An aspartate on an exposed strand is the landmark of this site on the target, an SseB family protein from a Gammaproteobacteria bacterium. Beside it lies a hydrophobic patch of leucine and phenylalanine side chains, which a 70-residue minibinder covers with its β-sheet.

Target sequence: MSTENSIDLNELLNQAHQGELEVDAFMSQFLQTQIFMPVTDPKDSDDSAPIGFQKSDKAVPLTLDTGEGFQVMILFSDPQQSKAFLQGFPEYTGGFIAEVPWMLERLGEGMGFSLNPNNENGIDFDPETVRQLLTLHQKQSQQS

Starting binder: LELLIEKVGNGRFIVFPSRFGKKIRIYVVITEGENPNIKAKAIEIDDDEEGWKKAFEKIKKIYEEFKKKQ

Structure prediction before any mutation:
Amino acid sequence: MSTENSIDLNELLNQAHQGELEVDAFMSQFLQTQIFMPVTDPKDSDDSAPIGFQKSDKAVPLTLDTGEGFQVMILFSDPQQSKAFLQGFPEYTGGFIAEVPWMLERLGEGMGFSLNPNNENGIDFDPETVRQLLTLHQKQSQQS
Amino acid sequence: LELLIEKVGNGRFIVFPSRFGKKIRIYVVITEGENPNIKAKAIEIDDDEEGWKKAFEKIKKIYEEFKKKQ
């Protein structure tokens, strides 16, 4: 059987949680996956905005300011994983699937992320780890 | 400890844990729906009885302070 699709992020996270995967192997595979990014519209958007999903200018990702000099973006392996969590953030009614490298390029300086925060397979990434992921991505892109 | 969401007045008190290496990082969020600057407090503990006990005490203090403001 030939699997032509992407890596299963939930299985990858389970392997990492169980200690079955070294960090650099996780990072390499994670860069080939997709994540669900919850978003909200700014309240001051005009009423003529297109119905449904909005692109970058209007979408505001769910981020937390830790007060320790960095922020954390909340991400999920798929929309189903987000449902219970987003009950605490009802303003975040939208979202989209994004490639991990695309998401990493949108993170600001000093940002980390929390992936699947209400799941046992969840993992937090600090800003240094995000920087390492970006460096690895750039290296892989130069080799293609 | 799992996801906790409690509405108090116009605000919400949200607590959730996440893994950060061998540590547990617990986020405590109090929000009234602001964006993008939702504030949180991060509590890092060892995943053992003493660690969770410390976290629970800190969370209770934060919760009581939040309730006073409502």
């Amino acid at each position: 059987m030939s699997t032509e699709n992407s890596i299963d992020l939930n299985e990858l996270l389970n392997q990492a949680h169980q200690g079955e995967l070294e960090v650099d192997a996780f990072m390499s595979q994670f860069l080939q996956t997709q994540i669900f990014m919850p978003v909200t519209d700014p309240k001051d958007s005009d009423d003529s905005a297109p119905i449904g999903f909005q692109k970058s200018d209007k979408a505001v990702p769910l981020t937390l300011d830790t007060g320790e000099g960095f922020q954390v973006m909340i991400l999920f392996s798929d929309p189903q994983q987000s449902k219970a969590f987003l009950q605490g953030f009802p303003e975040y009614t939208g979202g989209f699937i994004a490639e991990v490298p695309w998401m990493l390029e949108r993170l600001g300086e000093g940002m980390g992320f929390s992936l699947n925060p209400n799941n046992e397979n969840g993992i937090d990434f600090d800003p240094e780890t995000v920087r390492q992921l970006l460096t690895l991505h750039q290296k892989q892109s130069q080799q293609s | 400890l799992e996801l906790l969401i409690e509405k108090v007045g116009n605000g919400r008190f949200i607590v959730f844990p996440s893994r950060f290496g061998k540590k547990i990082r617990i986020y405590v969020v109090i929000t009234e729906g602001e964006n993008p600057n939702i504030k949180a407090k991060a509590i890092e503990i060892d995943d053992d009885e003493e660690g969770w006990k410390k976290a629970f005490e800190k969370i209770k203090k934060i919760y009581e302070e939040f309730k006073k403001k409502q």

All structures are computed, and every effect on binding is a judgment drawn from a model's rating of the interface, with nothing measured. The aspartate is target D124, and the patch includes target L64, F85 and F89. Each round changes the parent sequence, meaning the best design so far.

## Round 1

With K7E, G33K and N35D, the binder is predicted to bind more loosely. Binder N35 gives up its contact with target T40, position 33 stops grazing target E91, and position 7 makes no lasting contact either way. Binder L3 also leaves target N118. These losses may add up, but no one change can be blamed.

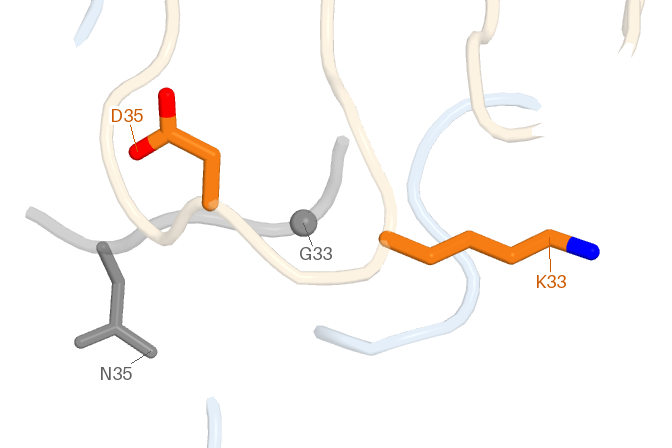
N35D and G33K, with the old binder laid onto the new pose and no target residue near enough to draw; close-ups show old side chains gray, new ones orange and target residues blue. In every panel, a dashed line is a polar contact in that particular model; the text goes by what most predictions agree on, which may be fewer bonds.

## Round 2

Together, F16W, R19F and A40L are a large predicted loss for binding. The model cannot place this variant reliably. In the parent, binder F16 nestles among target L64, F85 and P117, R19 rests on target H17, and A40 lies against target L64. Extra bulk at 16 or 40 may crowd the interface.

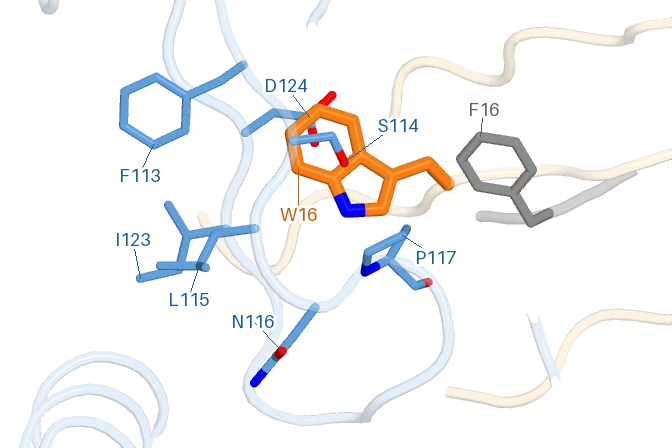
F16W laid onto the earlier pose, near target S114, P117 and D124.

## Round 3

The binder with L3I, R19K and I38R is a much weaker predicted hit, with no dependable docking. Parent L3 touches target F85 and N118, R19 meets target H17, and I38 sits among target L64, F89 and Y92. A charge in that last, greasy spot is a plausible but unisolated cause.

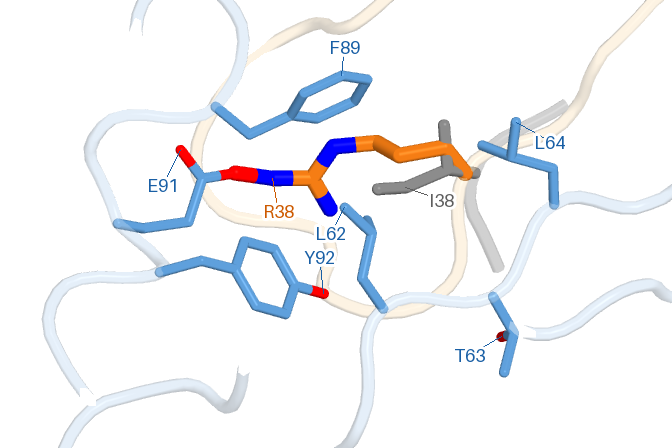
I38R near target L64, F89 and Y92.

## Round 4

Per the model, A42I probably boosts affinity. On the binder's fourth strand, alanine only brushes target E68, whereas isoleucine settles against target T66. The larger branched side chain likely fills spare room at this edge. A42I joins the parent sequence.

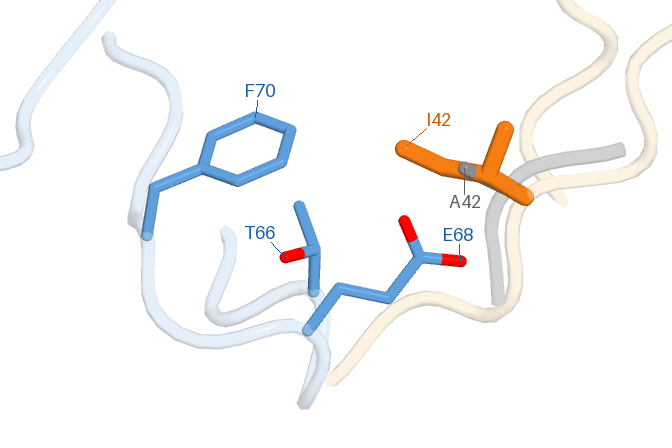
A42I with target T66, E68 and F70.

## Round 5

Following K39V, the target is expected to be bound less well. Both side chains, on the fourth strand, merely skim target D65, and binder R19 even gains a hydrogen bond to target H17. The contacts don't explain the drop, though lysine may attract the aspartate from a distance.

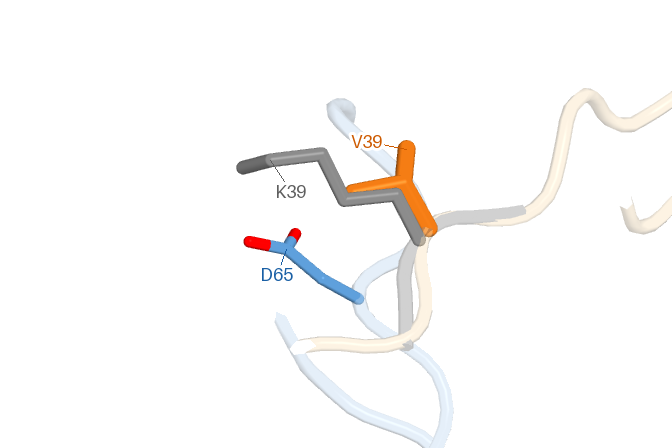
K39V beside target D65.

## Round 6

R12I, E32K and K39F sharply worsen predicted affinity, leaving the binding mode uncertain. Parent R12 hydrogen-bonds to the backbone of target G88 and leans on target P90, and an isoleucine side chain cannot make that bond. K39 again loses its charge near target D65, while E32 has no regular partner.

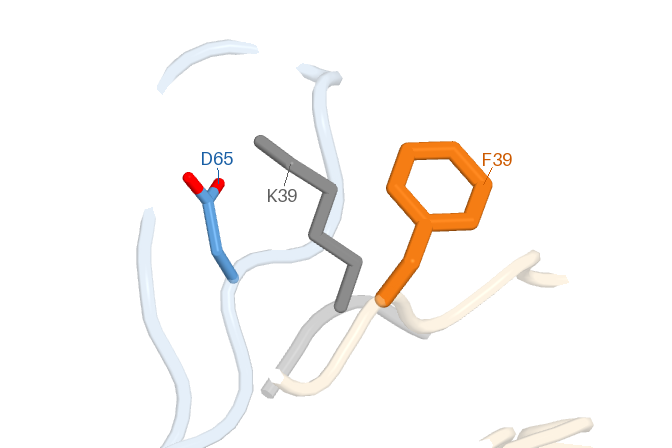
K39F laid onto the earlier pose, beside target D65.

## Round 7

With K39E alone, the binder is predicted to bind far more loosely. No trustworthy complex emerges. Glutamate would put a negative charge beside target D65, so the pattern at binder position 39 suggests electrostatics: neutral valine costs something and a reversed charge costs more.

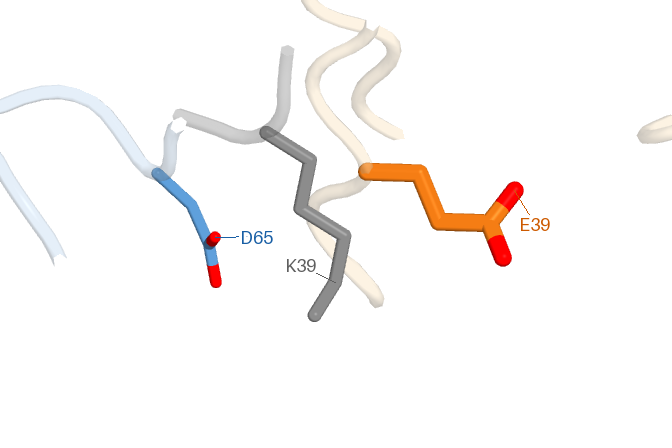
K39E beside target D65.

## Round 8

L3H, I5A and Y27F amount to a large predicted loss, and the binder's placement becomes doubtful. In the parent, L3 contacts target F85 and N118, and I5 covers target Q87 and G88. Binder Y27 lies over target L64 and V72 and hydrogen-bonds to target D124. Removing its hydroxyl, shrinking I5 and making position 3 polar could each contribute.

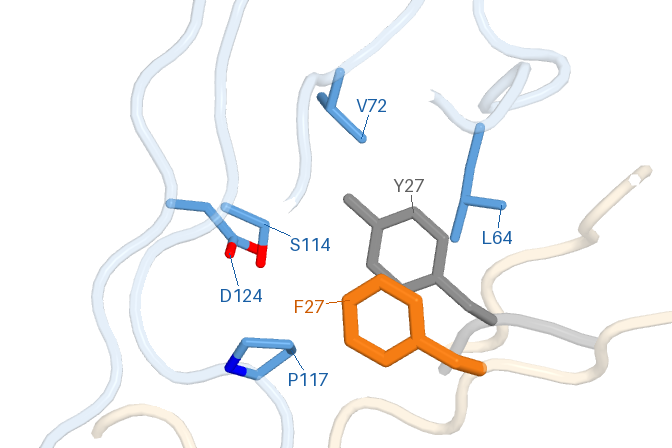
Y27F among target L64, V72 and D124.

## Round 9

The binder with I14F, F16H and R19D is a far weaker predicted hit, lacking a credible pose. All lie on the second strand, where parent I14 covers target G88 and F89. Histidine makes position 16 more polar in a hydrophobic pocket, and aspartate at 19 brings like charge near target D124. Their effects cannot be separated.

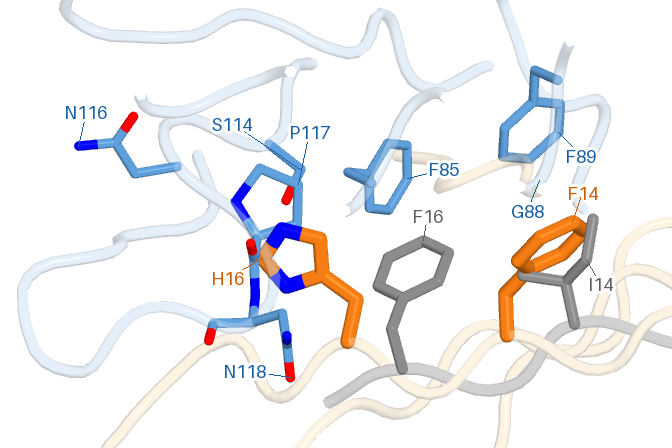
F16H and I14F laid onto the earlier pose, near target F85, G88, F89 and P117.

## Round 10

According to the model, R19F, T31V and G33K probably raise affinity. Binder F19 keeps the contact with target H17 and the backbone hydrogen bond to target D124, and adds contacts with target E120 and G122. V31 just reaches target F89, while K33 loses glycine's faint touch on target E91. The ring's broader footprint is an appealing explanation, but is not tested alone. All three changes carry forward.

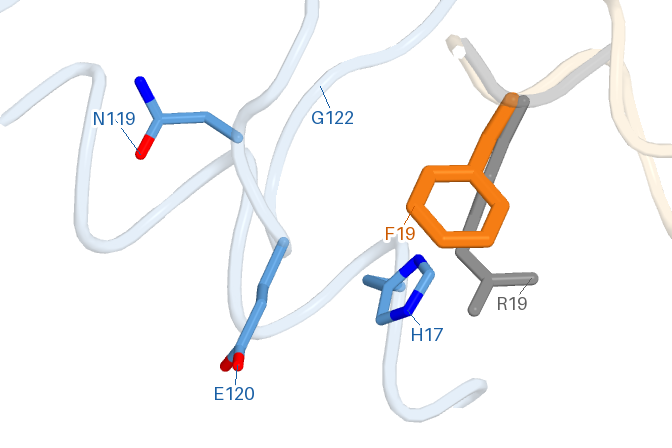
R19F with target H17, E120 and G122.

## Round 11

Following L1I, E2Q and A40L, the target is expected to be bound far less well, and the docking is unresolved. The first two binder residues only graze the target loop around N118. A40 sits against target L64 and pairs its backbone with target D65. As in round 2, leucine may be too large there, although it never appears alone.

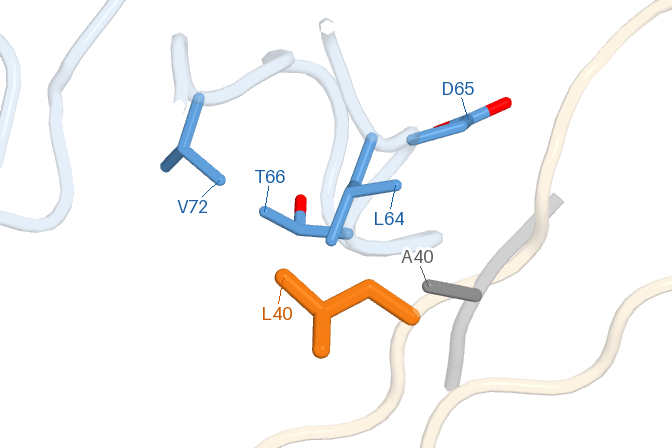
A40L near target L64, D65 and V72.

## Round 12

P17K greatly worsens predicted affinity. Lysine keeps the backbone hydrogen bond to target N118 but loses proline's snug contact with it, and the binder shifts. Salt bridges from binder R12 to target E91 and binder R25 to target D124 disappear, as does the hydrogen bond from binder S18 to target S114.

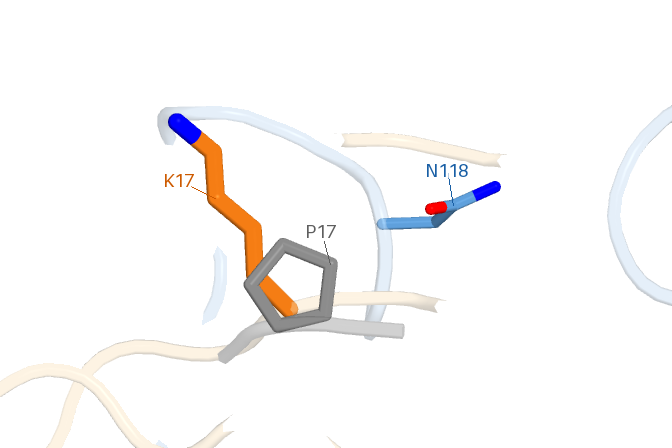
P17K beside target N118.

## Round 13

With R12E, I14V and I38L, the binder is predicted to bind more loosely. Binder V14 and L38 keep their predecessors' partners, and V31 moves closer to target F89. E12, however, loses the hydrogen bond to target G88 and the salt bridge to target E91, making the charge reversal the likeliest cause.

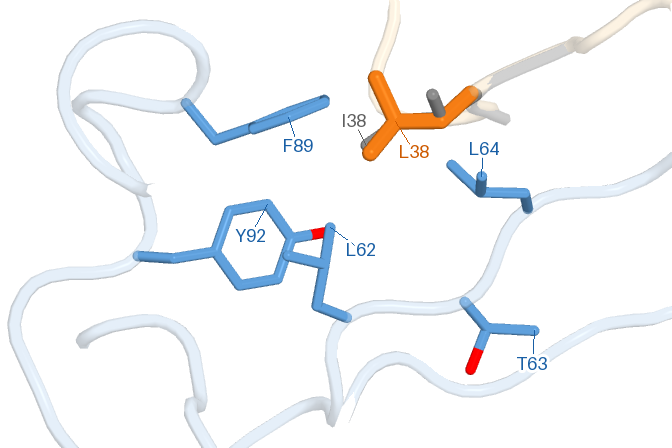
I38L among target L64, F89 and Y92.

## Round 14

K69Q is a large predicted loss for binding, with no reliable placement. This residue lies on the binder's helix and has no persistent contact with the target, so the contacts offer no explanation.

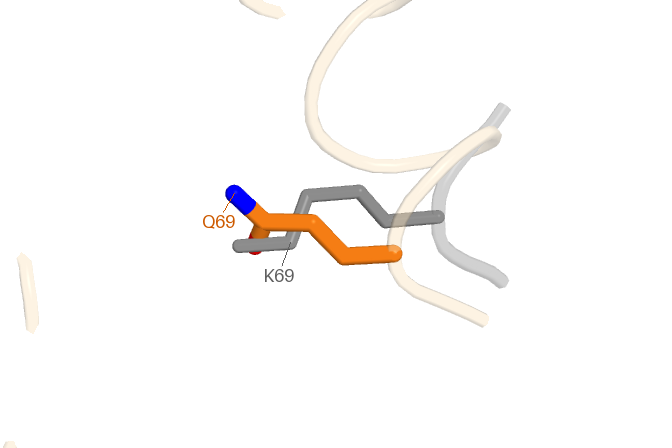
K69Q laid onto the earlier pose, with no target residue near enough to draw.

## Round 15

The binder with K7E, P17K and E34N is a much stronger predicted hit. K17 again keeps only its backbone bond to target N118, and positions 7 and 34 make no lasting target contact before or after. Elsewhere, binder R12 closes in on target G88, R25 on target D124 and V31 on target F89. Since P17K alone does badly, the gain seems to depend on its companions, for reasons the contacts leave unclear. All three enter the parent sequence.

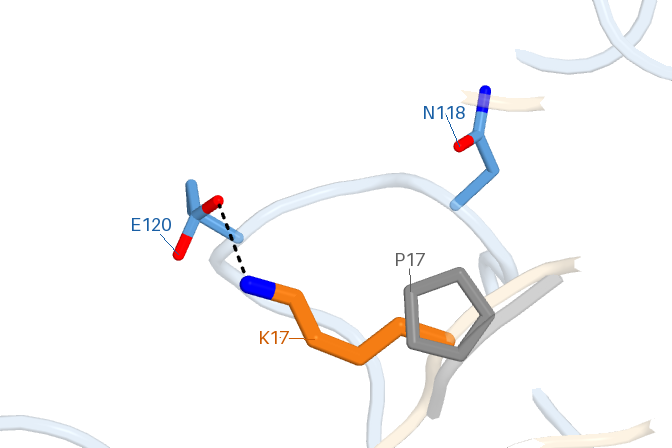
P17K with target N118 and E120.

## Round 16

Per the model, S18A probably leaves affinity about unchanged. Alanine gives up serine's hydrogen bonds to target S114 and D124, and binder R25 sits less closely against that aspartate. The serine's bonds may do little more than repay the cost of displacing water. The parent keeps S18.

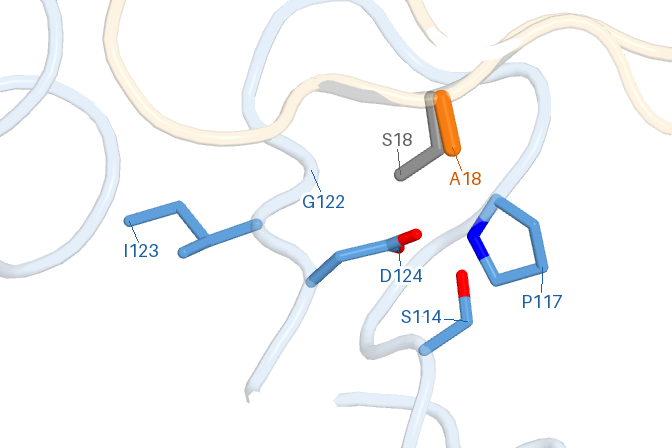
S18A near target S114 and D124.

## Round 17

Following F16N, the target is expected to be bound far less well. Asparagine still touches target F85 but loses target L64 and P117. The binder shifts, breaking its L3 and S18 hydrogen bonds to target N118 and S114 and pulling F19 off target G122. A small polar side chain apparently cannot fill this pocket.

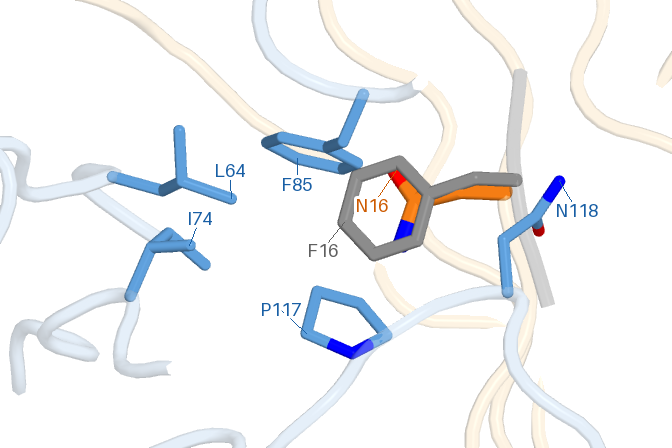
F16N among target L64, F85 and P117.

## The resulting design

The best design is that of round 15, carrying K7E, P17K, R19F, T31V, G33K, E34N and A42I. Its modelled interface is confident, and its predicted binding is far better than the starting binder's.

Final binder: LELLIEEVGNGRFIVFKSFFGKKIRIYVVIVEKNNPNIKAKIIEIDDDEEGWKKAFEKIKKIYEEFKKKQ

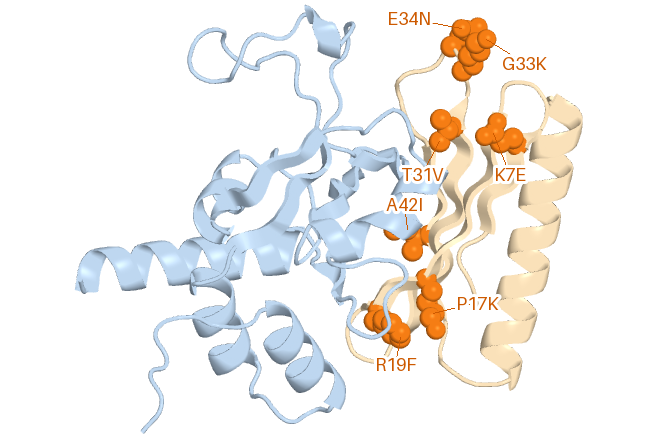
The whole final complex, with the target pale blue, the binder pale orange and side chains that differ from the start as orange spheres.

## What the target wants

The predictions favor hydrophobic cover for target L64, F85 and F89, centred on phenylalanine at binder position 16 and supported by L3, I14, V29, V31 and I38. Isoleucine at 42 extends that cover to target T66. Backbone hydrogen bonds run from binder 38 and 40 to target D65, and from binder 19 to target D124. Grouped changes suggest keeping position 40 small and using phenylalanine at 19.

Around this core, the favored design meets acids with positive charges and hydrogen-bond donors: binder R12 for target E91, R25 and Y27 for target D124, and K39 near target D65. The S18 hydroxyl appears optional.

The predictions argue against a small polar residue at binder 16, an acid or valine at 39 and, less certainly, an acid at 12 or a charge at 38. They also favor keeping K69, and using lysine at 17 only alongside K7E and E34N.